The target is Dnd system-associated protein 4, from Bacteroidota.

Target sequence: MNSQEFKSNLVSKRPRYANSRIPLLEALANKGSRSSEYSQFGPIYELYIYAMMTGIKKKRRLPLPPRNLTSDFLEIGKWKRDSSLVDFLLMVIFTQTDDLNINWNELEDMEEDQLNKVISDVVTLIEEYANGGLEYLENLYEKGELENSHYMFIDIYKNNF

Starting binder, a 65-residue minibinder: SFKEAFKKAIKFFSDAKDIEETIEEIDEKDEDEAVEIYEEYSDSGGFKPEYITIANFYIFWYLLQ

Predicted complex (target, then binder):
Amino acid sequence: MNSQEFKSNLVSKRPRYANSRIPLLEALANKGSRSSEYSQFGPIYELYIYAMMTGIKKKRRLPLPPRNLTSDFLEIGKWKRDSSLVDFLLMVIFTQTDDLNINWNELEDMEEDQLNKVISDVVTLIEEYANGGLEYLENLYEKGELENSHYMFIDIYKNNF
Amino acid sequence: SFKEAFKKAIKFFSDAKDIEETIEEIDEKDEDEAVEIYEEYSDSGGFKPEYITIANFYIFWYLLQ
């Protein structure tokens, strides 16, 4: 098993979010009335990734509610046309060795069942840190400490780090 | 720091021929002024559209470290 196979399997996954987060996602990411799909105008995946990074830094890893109270969106590989996003995600994930208890040196020798478990754990990590980060951002939004602007990450950083 | 994160993003994601002048300007400014330079740089197309999102992710991640 090699890193290309790991990456290929990962990008086919559809991370989920809690349905209770939908109002926040619409307020901060979907900057217009386009709420029916992941569109090129205010894509939800950008907020999701900022939330994941915020969750990691704040050490907020929050399980999702039961599956029937969650929704998914596009496969990771379809969020952006090129591989730069997936490469960024992998870089961030590789820094989370403690959370995943994975010896990354062993990826080449993993059998399919082991690889599927690792990919499942990675997706769970993404989902849970994103959920924790979304909870944190929701609190800031309710307190009026976030602006709905093109440079939202600056607002997050300046007010909270 | 924001200055260091911004300079790294320029080096990785800008196609501008004379990034050294922008880097020198950033070095001369304090952190708040560097944010202003970043906002003007981004608003004026300093990062290509295909790179702006990833540049912003990298800046944010560096700031969190």
């Amino acid at each position: 098993m090699n890193s290309q196979e790991f990456k290929s399997n990962l990008v086919s996954k559809r991370p989920r979010y809690a349905n209770s987060r939908i109002p926040l996602l619409e307020a901060l990411a979907n900057k217009g009335s386009r709420s029916s799909e992941y569109s090129q105008f205010g894509p939800i995946y950008e907020l999701y990734i900022y939330a994941m990074m915020t969750g990691i830094k704040k050490k907020r890893r929050l399980p999702l509610p039961p599956r029937n109270l969650t929704s998914d969106f596009l496969e990771i590989g379809k969020w952006k046309r090129d591989s730069s996003l997936v490469d960024f995600l992998l870089m961030v994930i590789f820094t989370q060795t403690d959370d995943l208890n994975i010896n990354w040196n062993e990826l080449e020798d993993m059998e399919e069942d082991q690889l599927n478990k690792v990919i499942s754990d990675v997706v769970t990590l993404i989902e849970e840190y994103a959920n924790g980060g979304l909870e944190y951002l929701e609190n800031l939004y309710e307190k009026g400490e976030l602006e709905n602007s093109h440079y939202m990450f600056i607002d997050i950083y300046k007010n909270n780090f | 720091s924001f200055k260091e994160a911004f300079k790294k993003a320029i080096k990785f994601f800008s196609d501008a021929k004379d990034i050294e002048e922008t880097i020198e300007e950033i070095d001369e400014k304090d952190e708040d002024e560097a944010v202003e330079i970043y906002e003007e740089y981004s608003d004026s197309g300093g990062f290509k559209p295909e790179y702006i999102t990833i540049a912003n992710f990298y800046i944010f991640w560096y700031l969190l470290q």

All structures and binding effects described here are computed, and none is measured.

The first variant is Y38W/S42V, made on the starting binder, which serves as the template. Binder Y38 lies against target Y151, F153 and I154, and binder S42 against Y151. On this prediction, Y38W/S42V would make binding weaker. Both new side chains keep the same partners and binder F60 gains target F161, so the contacts do not explain the loss.

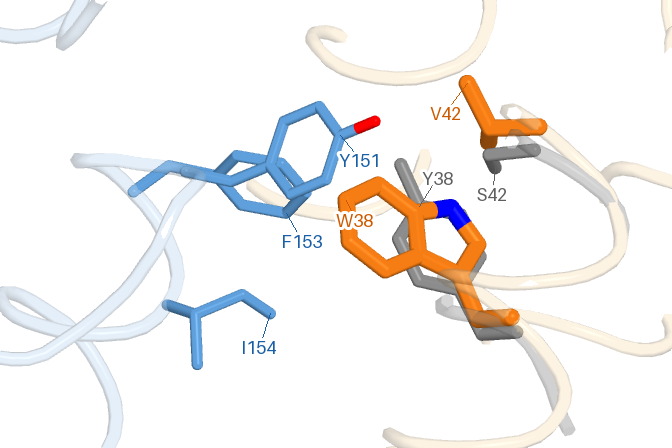
Y38W/S42V beside target Y151, F153 and I154, with old side chains gray, new ones orange and target residues blue. Here and below, any dashes link polar atoms that lie close in one sampled model; the text counts only contacts that most of the models share.

F60W/L63I changes the binder's fourth helix, where F60 sits among target Y50, M53, F153 and I156, and L63 meets Y157. This form of the binder is predicted to grip the target far less tightly. No reliable pose emerges. The indole may be too large for the pocket, or β-branched isoleucine may suit the helix less well than leucine.

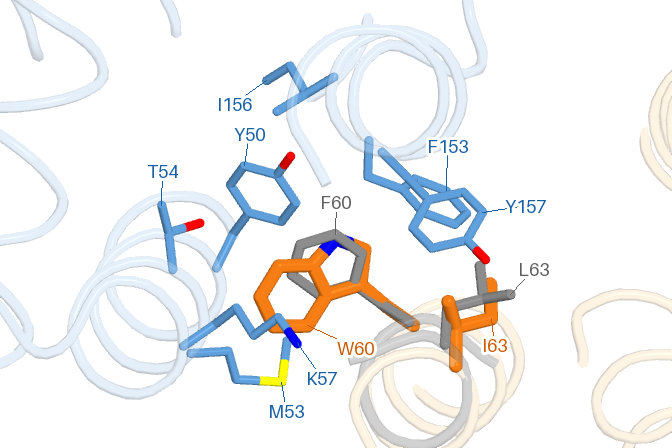
F60W/L63I with target Y50, M53, F153, I156 and Y157.

In E39A/N56L/F57Y, the original E39 touches target Y151, N56 touches F153, and F57 nestles among E46, I49, Y50, M53, L85 and F88. Once these mutations are in the sequence, expected affinity is much lower. The binder cannot be placed with confidence. Burying a hydroxyl in the largely nonpolar pocket around binder position 57 is one plausible cost.

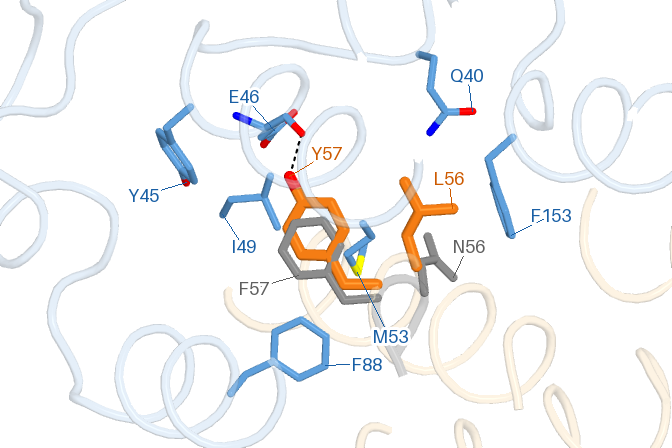
F57Y and N56L near target E46, I49, M53, F88 and F153.

I54R/F57Y/F60I replaces both pocket phenylalanines along with I54, which contacts target K80, S84 and L85. The variant is modelled as a far worse binder than the template. Its position on the target is uncertain. Arginine brings charge next to a target leucine, and isoleucine removes an aromatic ring, so F57Y need not be the cause.

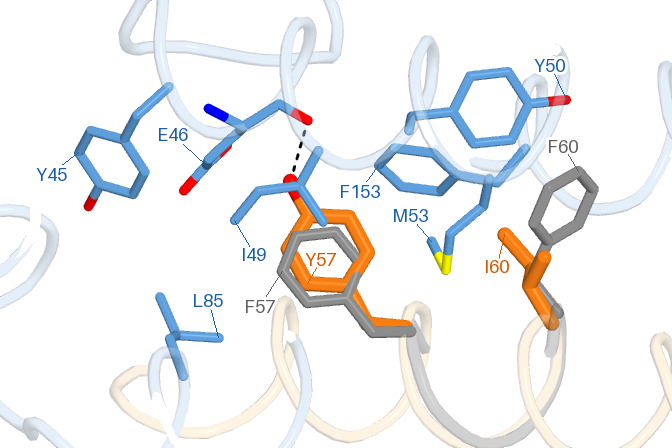
F57Y and F60I among target I49, Y50, M53, L85 and F153.

D43Q/Y58W alters D43, which hydrogen-bonds to and rests on target Y151, and Y58, which lies on F88 and M91. If the pair is introduced, binding is predicted to weaken. W58 keeps the tyrosine's partners, while Q43 leaves Y151 and bonds to target H150. The longer side chain may be trading away a more useful contact.

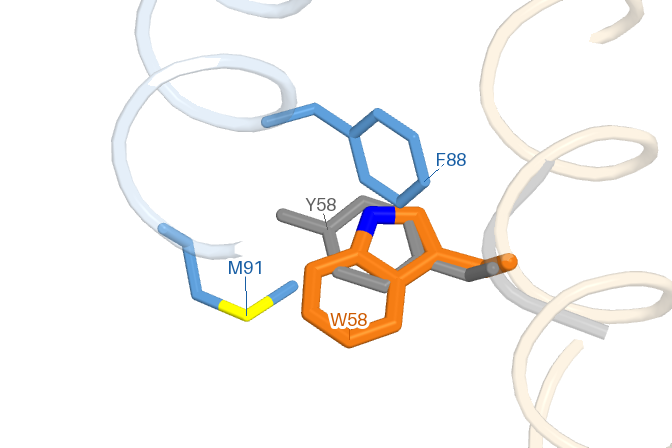
Y58W against target F88 and M91.

E39L/S42D/F60Y combines mutations at two binder residues facing target Y151 with one in the Y50/M53/F153/I156 pocket. By this calculation, it would make binding much weaker. L39 stays on Y151, but D42 leaves it and only grazes H150, and binder Y38 loses F153. Y60 gives up I156 and hydrogen-bonds to target T54. A loosened hold around Y151 may outweigh that new bond.

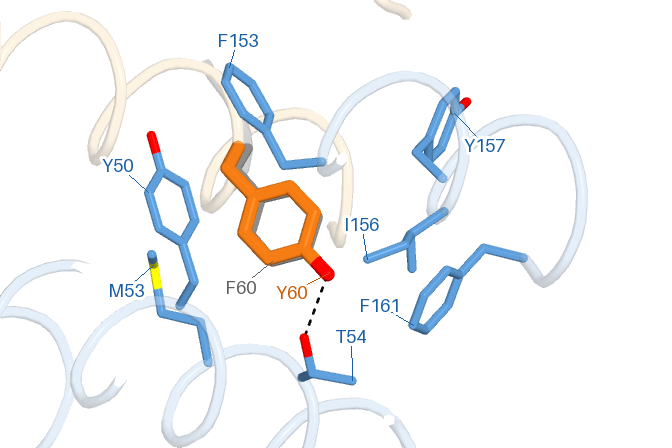
F60Y with target Y50, M53, T54, F153 and I156.

V35A/E39A/F60W shortens the binder side chains resting on target I154 and Y151, and enlarges the ring next to Y50 and M53. This form is expected to hold the target far less tightly. The prediction settles on no dependable arrangement. The alanines probably remove packing from the third helix, and tryptophan may crowd the pocket.

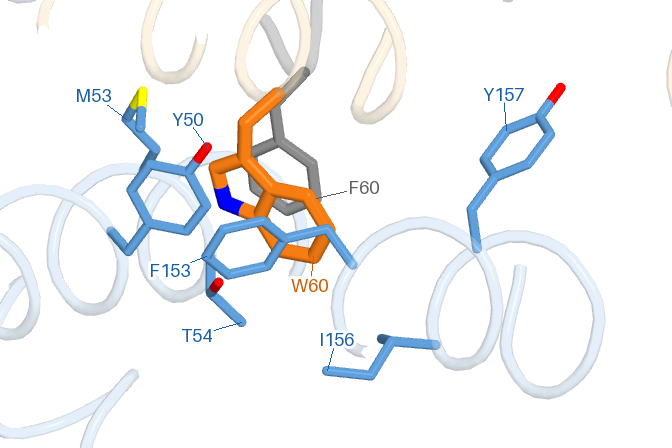
F60W among target Y50, M53, F153 and I156.

V35Q/N56L swaps polarity at two sites: binder V35, on target I154, and binder N56, on F153. With both in the sequence, computed affinity is much lower. There is no trustworthy pose to inspect. Glutamine is plausibly a poor partner for isoleucine, though N56L has now appeared in two sharply weaker variants.

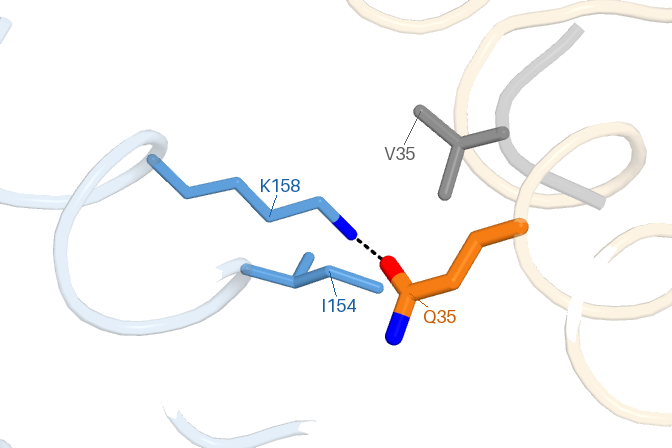
V35Q near target I154 and K158.

Y38A/Y58M/F60Y changes three binder aromatics: Y38 on target Y151, F153 and I154, Y58 on F88 and M91, and F60 in its pocket. The variant comes out as a much poorer predicted binder than the template. Its docking is unresolved. Removing two rings probably costs more packing than a hydroxyl at position 60 could repay.

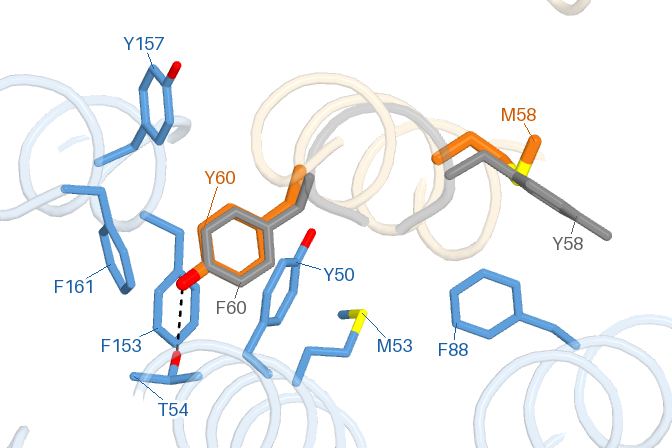
F60Y and Y58M with target Y50, M53, T54, F88 and F153.

V35A/W61Q/L64F involves V35, on target I154; W61, which covers M53, I56, F88, M91 and V92; and L64, which meets M53, K57 and F161. If these mutations are introduced, modelled binding weakens greatly. No convincing complex forms. Glutamine is unlikely to replace an indole across such a broad hydrophobic patch, although the other mutations may contribute.

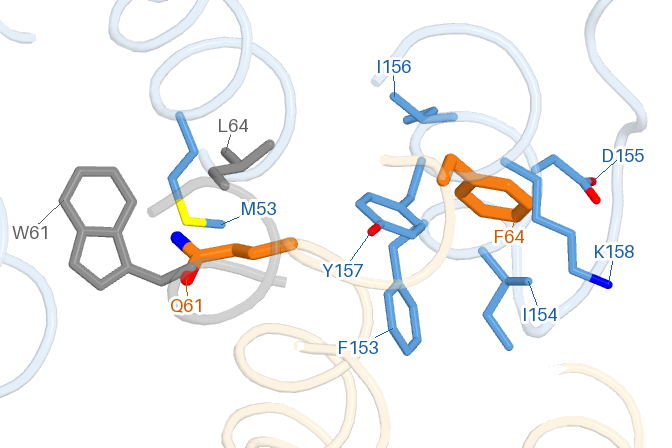
W61Q and L64F, overlaid on the template's pose, with target M53, F153, I156 and Y157.

S42T/F60W/L63I revisits the pair beside target Y50, M53 and Y157, and adds a methyl group to S42, on target Y151. On this prediction, the combination would make binding far weaker. The pose is again unreliable, so threonine does not rescue the pair.

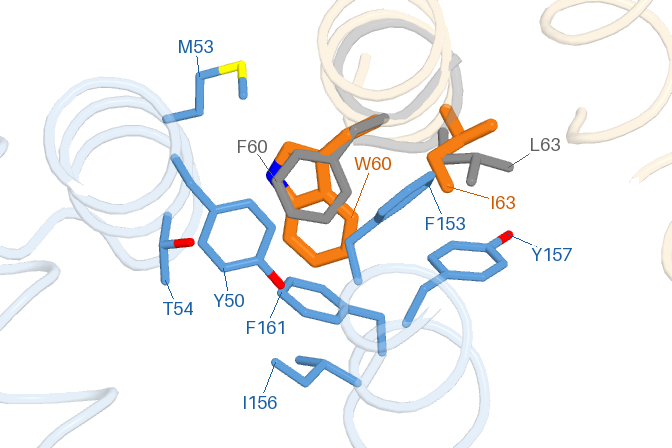
F60W and L63I with target Y50, M53, F153, I156 and Y157.

F57M/L64M puts methionine in place of F57, in the pocket containing target I49, Y50 and L85, and L64, beside M53, K57 and F161. This form is computed to grip much less tightly. It has no well-defined placement. Both sites stay nonpolar, which suggests that shape and rigidity matter as well as hydrophobicity.

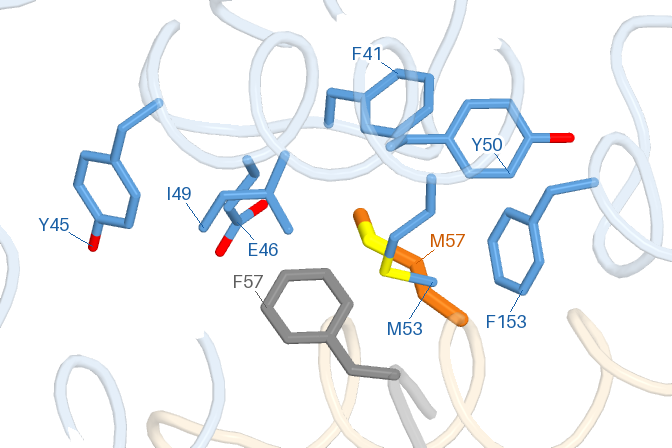
F57M among target Y45, E46, I49, Y50 and M53.

F2E/T53P/F60Y changes F2, in the first helix and touching target I154; T53, which hydrogen-bonds to E46; and F60, beside Y50, M53, F153 and I156. Once these are in the sequence, predicted affinity is higher, and the variant becomes the template. E2 forms a salt bridge with target K158, while binder F6 takes over I154. P53 rests on E46 without the hydrogen bond, near the start of the fourth helix, where proline is most easily tolerated. Y60 keeps its pocket, reaches Y157 and bonds to target T54. Binder E39 gains a backbone hydrogen bond to Y151, while binder Y38 loses F153 and I154, and binder I54 loses S84. The new polar pairings may drive the gain, but F60Y also occurs in two much weaker variants and cannot take the credit alone.

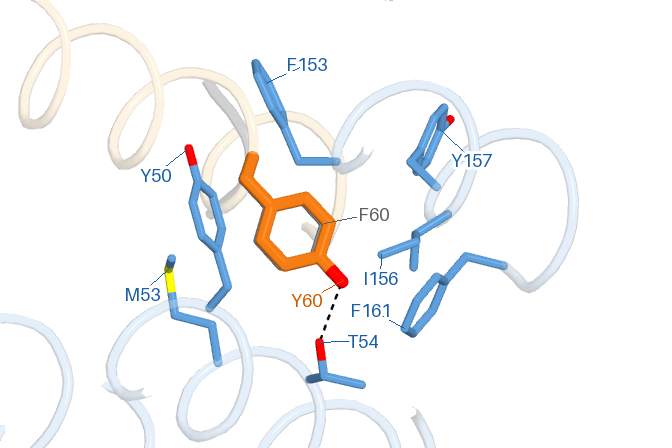
F60Y with target Y50, M53, T54, F153, I156 and Y157.

On the new template, D32S/S42D changes D32, which forms a salt bridge with target K158, and S42, which lies on Y151. The variant is predicted to be a far worse binder than the template. No pose is credible. Serine cannot keep the charge pair, and aspartate at 42 may again disturb the contact with Y151.

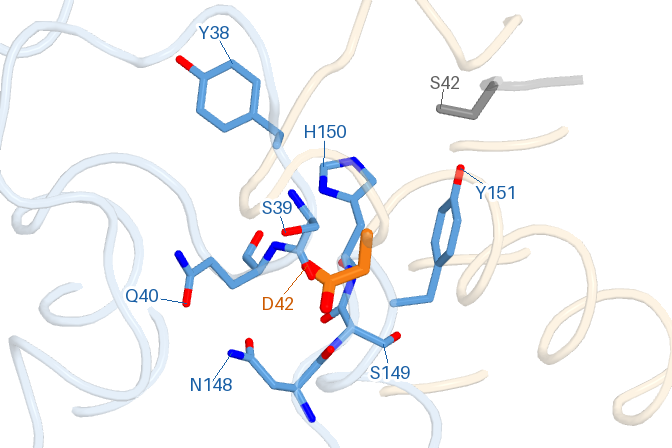
S42D, overlaid on the template's pose, near target S149, H150 and Y151.

I54K/L64V alters I54, now against target L85 and F88, and L64, which touches M53, K57 and F161 and makes a backbone hydrogen bond to K57. If both are introduced, binding is expected to weaken sharply. The binding mode is left undetermined. Lysine, like arginine earlier, puts charge by a nonpolar surface, and valine may be too short to replace leucine.

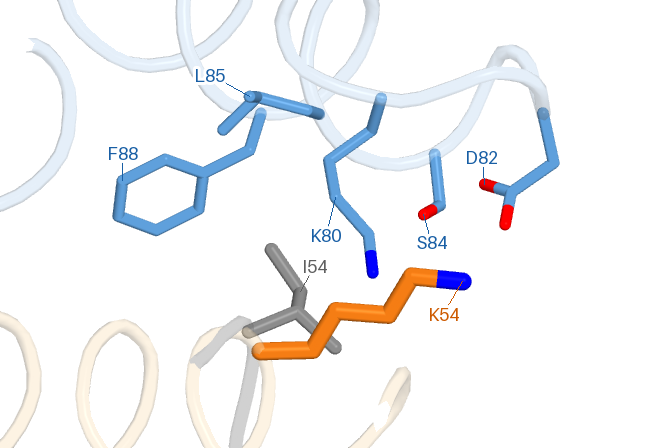
I54K, overlaid on the template's pose, with target K80, S84, L85 and F88.

V35I/E39K changes V35, on target I154, and E39, which rests on Y151 and hydrogen-bonds to it through the backbone. By this calculation, V35I/E39K would make binding stronger, and it is carried forward as the template. I35 reaches target K158 as well as I154, and K39 keeps both interactions with Y151. Binder W61 picks up M91, while the E2 salt bridge disappears. Isoleucine's extra carbon may improve packing, and a backbone bond can survive charge reversal, but neither mutation is tested alone.

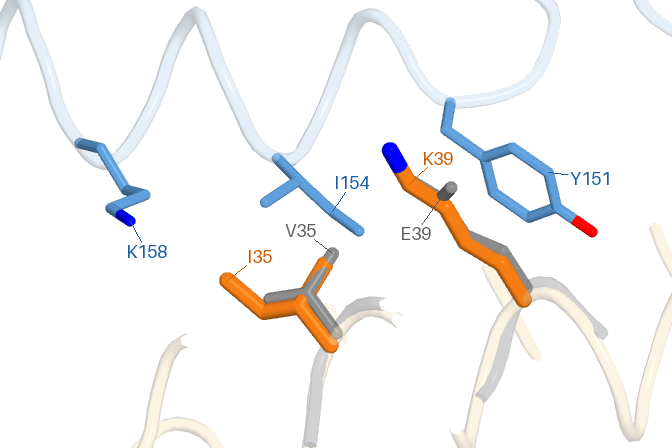
V35I/E39K with target Y151, I154 and K158.

E50L/L63I/L64M replaces E50, which has a backbone hydrogen bond to target K80; L63, on Y157; and L64, beside M53, K57 and F161. This form is predicted to hold the target far less tightly. It cannot be positioned reliably. L63I and L64M each recur from other much weaker variants, suggesting that this end of the helix prefers leucines, though E50L also removes an acid near a target lysine.

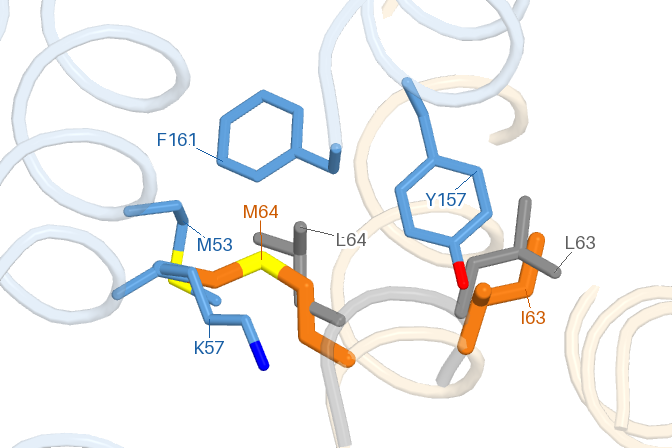
L63I and L64M with target M53, K57, Y157 and F161.

The best design overall carries F2E/V35I/E39K/T53P/F60Y. It is predicted to bind far better than the starting binder, with a confidently modelled interface.

Final binder: SEKEAFKKAIKFFSDAKDIEETIEEIDEKDEDEAIEIYKEYSDSGGFKPEYIPIANFYIYWYLLQ

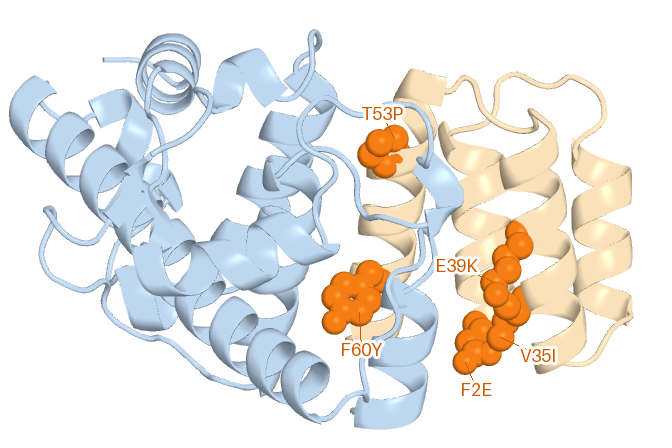
The final complex, with the target pale blue, the binder pale orange and side chains that differ from the start as orange spheres.

The predictions favor a hydrophobic fourth helix gathered around target M53. Binder position 57 suits phenylalanine, among target I49, Y50, L85 and F88. Position 61 suits tryptophan, across I56, F88, M91 and V92. Position 60 takes phenylalanine or tyrosine, the latter able to bond to T54. Isoleucine at 54 and leucines at 63 and 64 complete this face.

In the third helix, the predictions favor Y38, S42 and D43 against target Y151, a branched nonpolar residue at 35 against I154, and an acid at 32 for K158. Binder positions 2, 39 and 53 tolerate substantial changes in chemistry.

The modelled results argue against positive charge at 54, aspartate at 42, tryptophan at 60, leucine at 56, a shorter or polar residue at 35, and replacing F57, W61, L63 or L64. Every variant combines mutations, so these preferences remain inferences from combinations.